Editing an antibody against a DUF1508 protein

The target is a DUF1508 domain-containing protein from Roseobacteraceae: MAWRMIEQHESADGAARVALQTDGSGHYRYVLSTIADDAGWTITETSHLYGWRGPCLNDAKRALQLQGASGVES

The starting antibody Fv, its heavy (H:) and light (L:) chains each numbered sequentially, is: VH: QITLKESGPTLVKPTQTLTLTCTVSGFSLTDYLVNWIRQPPGKALEWLGVIFTDGRKSYNAAFMSRLTITKDNSKNQVVLTMNNMDPVDTATYYCARIYITDFTIPVDYWGQGTLVTVSS VL: DIQMTQSPSSLSASVGDRVTITCKASQDIDHFLAWYQQKPGKAPKLLIYDATSLETGVPDRFSGSGYGTDFTFTISSLQPEDIATYFCQQLFQLPLTFGQGTKLEIK

Predicted starting complex, target first:
């Protein structure tokens, strides 16, 4: 099965992003990445599988927020 | 032309098992989800459950102890089975399709519905 | 479970009036909201999906707005054929849940 990105969210400072992905069969996951000066984008988390988009999106947004990339709360 | 049609008994006695068949046309059950929804007379719609393209199922917790959804992709049929029927289960039962795309999840086509009356 | 609270429960308006119906979700559902029209004895018909997108073949007097928890459905100029019950549905998570409906009548 191949994963496709269906939406992406970035932190306010642009240093983190989360991609929501589907395999087209009703499975969803998110992949959280951070940018490092020398390495470019590095995956820091790949989630478990979700059976529906909403819970995956909700957790993806929380994971992005907890990364501490928001300039307001970290 | 996309259609869904519910068929089965319209009168059921309390404690009996209801079996409804949804026959679909114009699309493949390997590409679209089908869910069952009911509407008691004069009341709000209630979601019963869904069967995924790969055969996984998800049921509303309120009904999951007596509800089974199955499908046969080659016959274009989705079957609802609900055990231990009670007069409060009197409702119009719908099957409807859900299309999951990269950016939307609509319930875009509904069957005409079938009224199931549960009475002694 | 996500509860959908729809208001008003009934509404009477004149032809040509602007009609507004609201739905409130018990938690953030992003844009995953649909609006349906149901005429007596008929199956529901999808009007609006993804909170704001008009389904193909639906007249442009119908519109939807909102994001998160507060959603609005609008008929810009009521027509006689718009007599129906209207309801919202969240599609953010299972179980899918519906508003109780708004019965729309013409004065």
């Amino acid at each position: 099965m191949a994963w496709r990105m269906i939406e992406q969210h970035e932190s306010a400072d642009g240093a983190a992003r989360v991609a929501l992905q589907t395999d087209g069969s009703g499975h969803y996951r998110y992949v959280l990445s951070t940018i490092a000066d020398d390495a470019g984008w590095t995956i820091t988390e790949t989630s478990h599988l979700y059976g529906w988009r909403g819970p995956c999106l909700n957790d993806a947004k929380r994971a992005l927020q907890l990364q501490g990339a928001s300039g307001v709360e970290s | 032309q996309i259609t869904l049609k519910e068929s089965g008994p319209t009168l059921v006695k309390p404690t009996q098992t209801l079996t409804l068949t949804c026959t679909v046309s114009g699309f493949s059950l390997t590409d679209y989800l089908v869910n069952w929804i009911r509407q008691p007379p004069g009341k709000a719609l209630e979601w019963l459950g869904v069967i995924f393209t790969d055969g996984r199922k998800s049921y509303n917790a309120a009904f999951m102890s007596r509800l089974t959804i199955t499908k046969d992709n080659s016959k274009n049929q989705v079957v609802l089975t609900m055990n231990n029927m009670d007069p409060v289960d009197t409702a119009t039962y719908y099957c409807a399709r859900i299309y999951i795309t990269d950016f939307t999840i609509p319930v875009d086509y509904w069957g005409q519905g079938t009224l199931v009356t549960v009475s002694s | 479970d996500i509860q959908m609270t729809q208001s008003p429960s009934s509404l009477s308006a004149s032809v040509g009036d602007r009609v507004t119906i609201t739905c409130k979700a018990s938690q953030d559902i992003d844009h995953f909201l649909a609006w349906y029209q149901q005429k007596p004895g008929k199956a529901p018909k999808l009007l609006i999906y993804d909170a704001t997108s008009l389904e193909t073949g639906v007249p442009d007097r119908f519109s939807g707005s909102g994001y998160g928890t507060d959603f609005t459905f609008t008929i810009s100029s009521l027509q006689p054929e718009d007599i129906a019950t209207y309801f919202c549905q969240q599609l953010f998570q299972l179980p899918l849940t519906f508003g109780q409906g708004t019965k729309l009548e013409i004065k």

All structures and binding effects here are predicted by computation, and none is measured.

Is it correct to say that a variant with H:T53L, H:D54Q, H:I100N and L:L94W outperforms the starting design?

Prediction: No, it does far worse. Originally, L:L94 rests against target W52, while the three heavy-chain residues only graze target S25, H27, Y28 and W52. The variant cannot be placed reliably on the target. A bulky tryptophan may crowd target W52, but no single edit can be blamed.

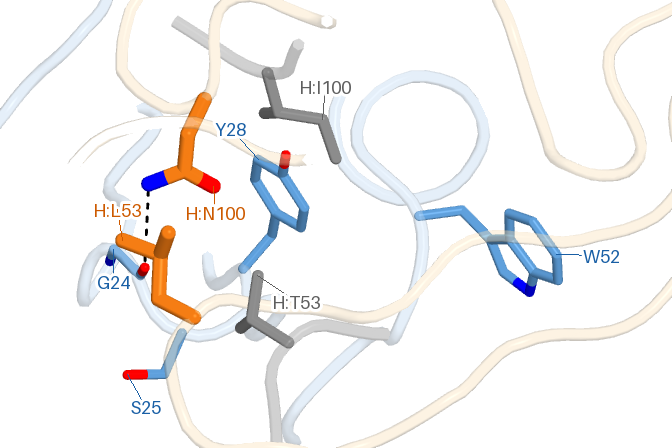
H:I100N and H:T53L, with old side chains in gray and new ones in orange, near target G24, S25, Y28 and W52 in blue. Dashes in these pictures mark polar contacts in a single prediction; the text goes by what most predictions agree on, which may be fewer bonds.

How does H:R56Y affect the starting design's recognition of the target?

Prediction: Recognition suffers greatly. In CDR-H2, H:R56 hydrogen-bonds to the backbone of target S25 and G26 and lies against target H27. With tyrosine, no dependable complex emerges. Its lone hydroxyl probably cannot replace the several donors at arginine's flexible tip.

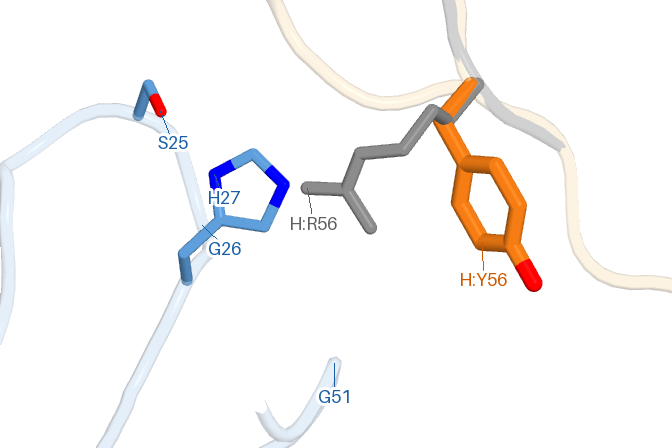
H:R56Y overlaid on the earlier design's pose, with target S25, G26, H27 and G51.

In which direction does H:F52Y shift affinity?

Prediction: Upward; affinity likely rises. This CDR-H2 phenylalanine contacts target W52, whereas tyrosine settles against target G26 and G51 and hydrogen-bonds to the latter's backbone. Glycines leave the main chain accessible, which plausibly suits a ring with a polar tip. The gain comes although H:L33, L:D30 and L:Y67 lose contacts with target W52, L57 and K61, respectively. The edit is carried forward.

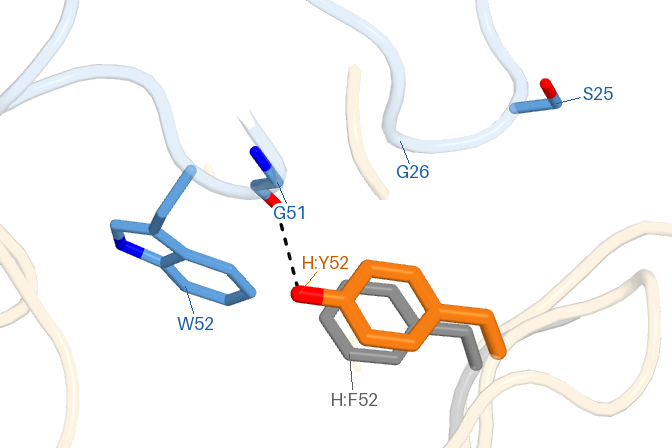
H:F52Y with target S25, G26, G51 and W52.

True or false: adding H:I100L, H:T104I, H:P106K and L:T52D costs the antibody some binding.

Prediction: False; it gains binding. In CDR-H3, H:I100 only skims target G24, G26 and Y28, while leucine, branching farther from the backbone, packs against target W52. The other new residues make no lasting target contact, but H:D102 now reaches target T22 and H:F103 reaches target I6. A better-seated loop may explain the gain, though this round isolates no edit. All four join the best design so far.

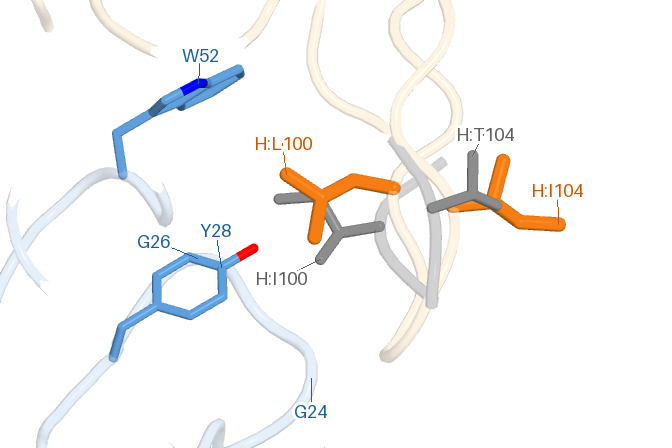
H:I100L and H:T104I with target G24, G26, Y28 and W52.

Does the H:I98F variant bind better than the best design so far?

Prediction: No, it falls far short. H:I98 in CDR-H3 sits against target W52, and the phenylalanine variant has no trustworthy bound arrangement. Both residues are hydrophobic, so the likely difficulty is fitting a larger, rigid ring into this space.

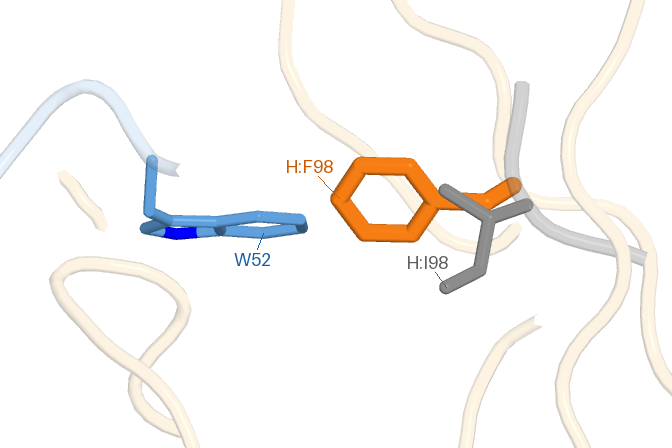
H:I98F with target W52.

What happens to recognition with H:F103R?

Prediction: Recognition suffers. The CDR-H3 phenylalanine leans on I6, in a target strand, and arginine trades that packing for a hydrogen bond to the same residue's backbone. The bond apparently does not repay the lost nonpolar contact, and phenylalanine stays.

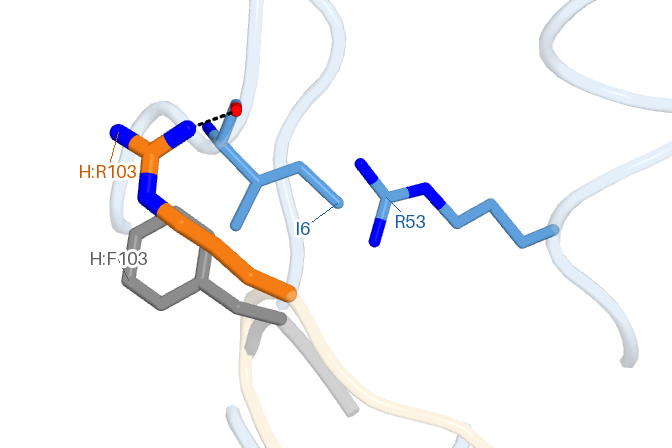
H:F103R with target I6 and R53.

Which way does affinity move with H:T53R, H:F103L, L:F32I and L:F92K together?

Prediction: Downward; affinity likely drops sharply. H:T53 only brushes target S25, but the other edits remove aromatic rings from the interface: H:F103 on target I6, L:F32 on target R53, and L:F92 on target G54 and N58. The L:F92 backbone also hydrogen-bonds to target W52 and G54. Losing these broad surfaces may be the cause, but the new complex is too uncertain to interpret.

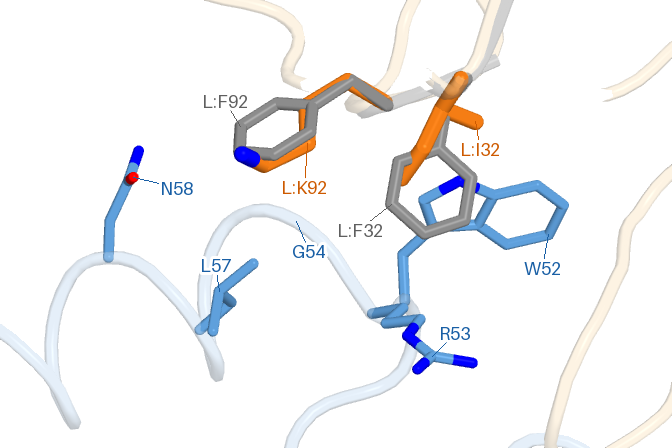
L:F92K and L:F32I overlaid on the earlier design's pose, with target W52, R53, G54, L57 and N58.

True or false: H:I98N gives up some binding.

Prediction: True, binding weakens. Asparagine scarcely reaches target W52, where isoleucine makes a nonpolar contact, and a new contact between H:I105 and target R53 does not compensate. Taken with the phenylalanine round, this suggests that the position needs a hydrophobic side chain of moderate size.

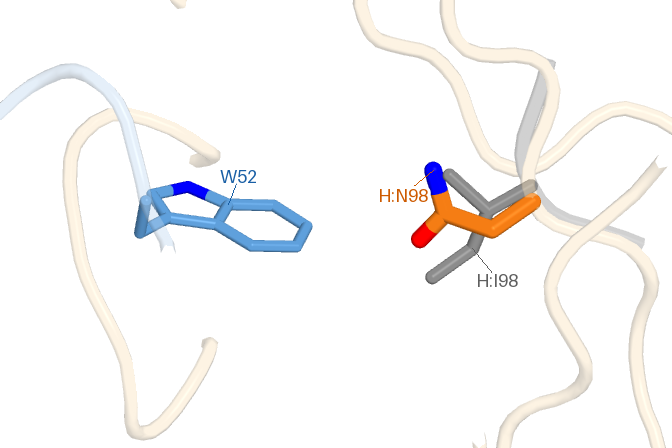
H:I98N with target W52.

Is it fair to say that H:D102Y improves on the best design so far?

Prediction: Yes, it binds better. The CDR-H3 aspartate forms a salt bridge with target R4, touches target I6 and T22, and uses its backbone to hydrogen-bond to target R53. Tyrosine instead spreads across target R4, T22, D23 and G24. Broad contact over these strand and loop residues seems worth more than the charge pair. H:L100 also gains contact with target S25, and H:F103 with target R4. The edit is carried forward.

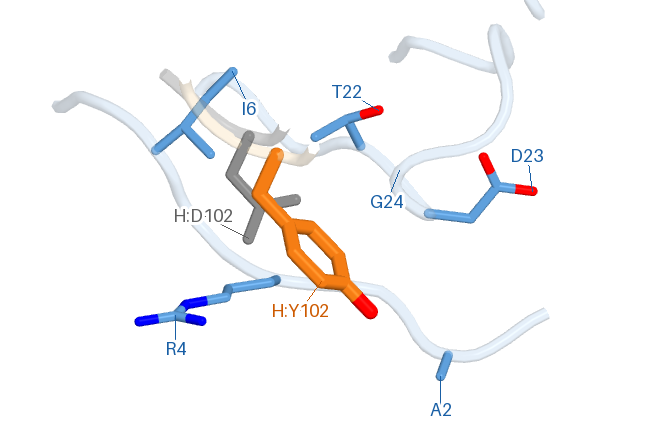
H:D102Y with target A2, R4, I6, T22, D23 and G24.

How is recognition affected by H:Y52T?

Prediction: Recognition suffers badly. Tyrosine covers target G26 and G51 and bonds to the latter's backbone, while threonine makes no persistent contact. H:R56 and H:L100 also lose their hold on target S25, although L:F92 picks up a backbone hydrogen bond to target W52. A hydroxyl appears to be of little use here without the ring's reach and surface.

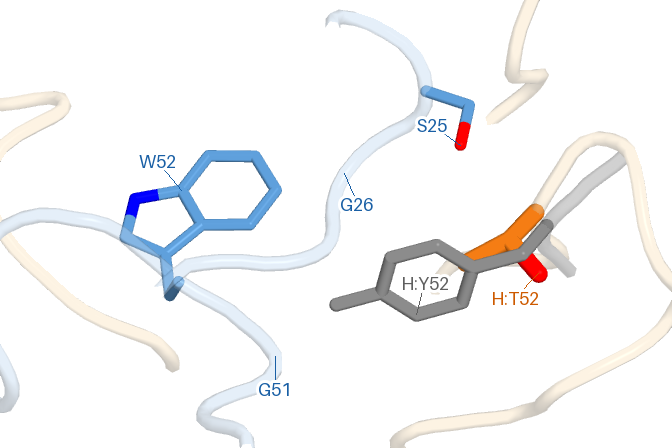
H:Y52T with target S25, G26, G51 and W52.

In which direction does L:L91G move affinity?

Prediction: Downward, by a large margin. Leucine and glycine at this CDR-L3 position both hydrogen-bond through their backbone to target W52, so the contacts do not explain the drop. Glycine may loosen the loop or leave a gap within the antibody.

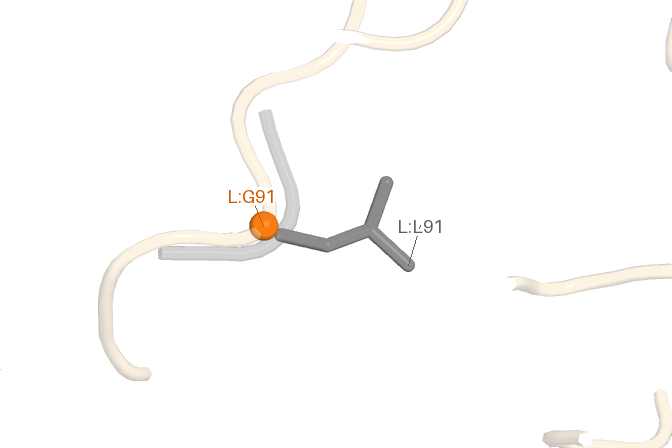
L:L91G, with no target residue near enough to be drawn.

True or false: H:I105Y costs the best design so far some of its binding.

Prediction: True, and the loss is large. The CDR-H3 isoleucine rests on target W52. Tyrosine touches target Y28, W52 and R53 and hydrogen-bonds to the first of these. Meanwhile, L:F92 gains a backbone bond to target W52, and H:L100 leaves target S25. These richer contacts do not account for the result, though the larger ring may strain the loop's fit.

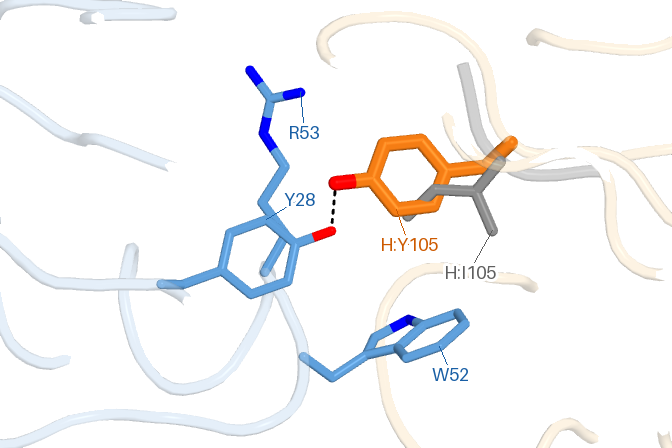
H:I105Y with target Y28, W52 and R53.

Is it correct to say that H:R56M outperforms the best design so far?

Prediction: No, it does far worse. Methionine only grazes target G51, giving up arginine's bonds to target S25 and G26 and its contact with target H27. A backbone bond gained between L:F92 and target W52 does not rescue it. Since both tyrosine and the long, flexible methionine fare poorly, arginine's hydrogen-bonding tip is probably what this target loop needs.

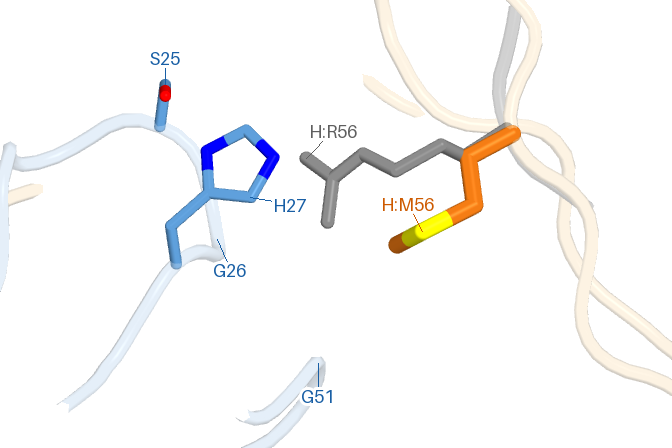
H:R56M with target S25, G26, H27 and G51.

What do H:L100T, H:I105S, L:F32Q and L:L96Y together do to recognition?

Prediction: Recognition suffers severely. Beforehand, H:L100, H:I105 and L:L96 all press against target W52, and L:F32 in CDR-L1 meets target R53. Afterwards, no reliable binding position is found. Every replacement is more polar, which may spoil the hydrophobic surroundings of target W52, but their effects cannot be separated.

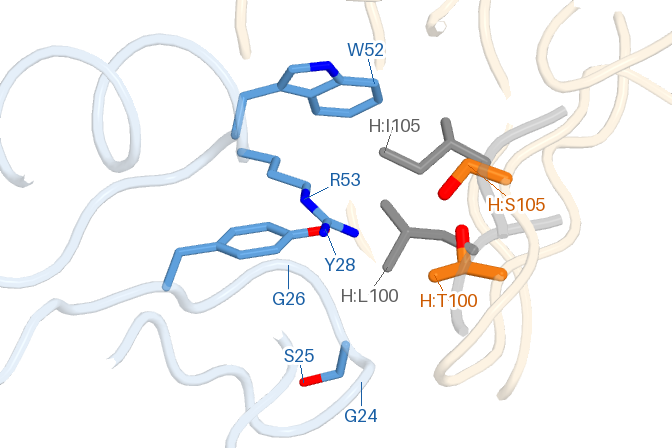
H:L100T and H:I105S overlaid on the earlier design's pose, with target S25, Y28, W52 and R53.

Which way do H:R56Y, H:Y102D, L:L91N and L:Q93E shift affinity?

Prediction: Downward; affinity likely falls steeply. H:Y56 loses arginine's grip on the target loop. H:D102 restores the salt bridge with target R4, but the contacts of H:L100 with target S25 and H:F103 with target R4 disappear. L:N91 keeps the backbone bond to target W52, and L:E93 still meets target P55. Earlier rounds cast suspicion on both heavy-chain edits, without clearing the light-chain pair.

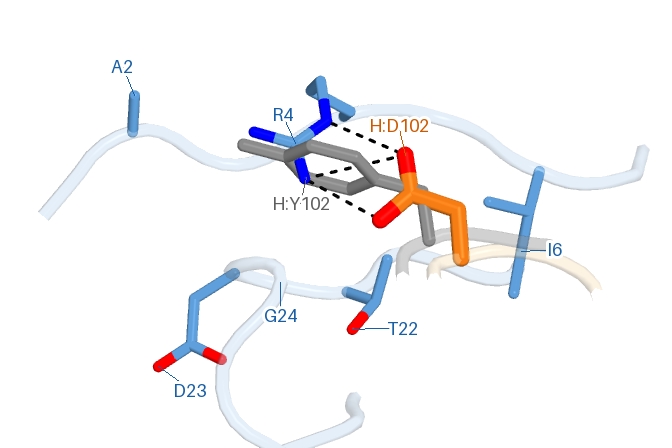
H:Y102D with target A2, R4, I6, T22, D23 and G24.

The best design overall carries H:F52Y, H:I100L, H:D102Y, H:T104I, H:P106K and L:T52D. It has a confidently modelled interface and is predicted to bind far better than the start: VH: QITLKESGPTLVKPTQTLTLTCTVSGFSLTDYLVNWIRQPPGKALEWLGVIYTDGRKSYNAAFMSRLTITKDNSKNQVVLTMNNMDPVDTATYYCARIYLTYFIIKVDYWGQGTLVTVSS VL: DIQMTQSPSSLSASVGDRVTITCKASQDIDHFLAWYQQKPGKAPKLLIYDADSLETGVPDRFSGSGYGTDFTFTISSLQPEDIATYFCQQLFQLPLTFGQGTKLEIK

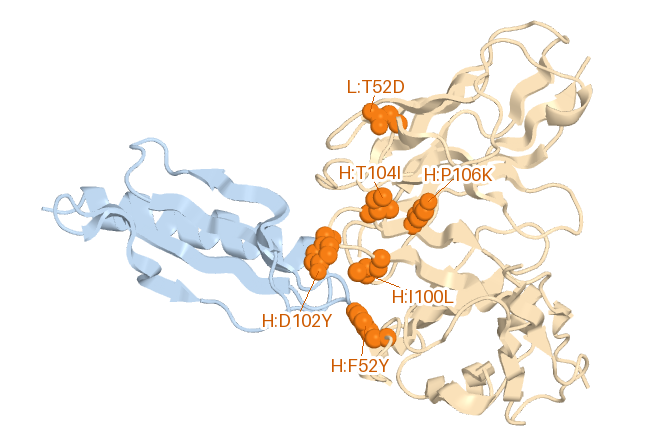
The final complex, with the target in pale blue, the antibody in pale orange and side chains that differ from the start as orange spheres.

What, then, does this target want? The predictions favor medium-sized aliphatic side chains around target W52, supplied by H:I98, H:L100, H:I105, L:L94 and L:L96. For the backbone of the target's loops, they favor hydrogen-bond donors with reach: H:R56 for target S25 and G26, and H:Y52 for target G51. Aromatic rings suit the flanking surfaces, with H:Y102 and H:F103 on the target's strands, and L:F32 and L:F92 on its helix.

The predictions argue against bulky rings at H:I98 or H:I105, polar replacements for H:I98 or H:F103, shortening H:Y52 and replacing H:R56. They also favor keeping L:L91, even though it bonds to the target through its backbone. An extra hydrogen bond or salt bridge seems to help only when the packing around it holds up.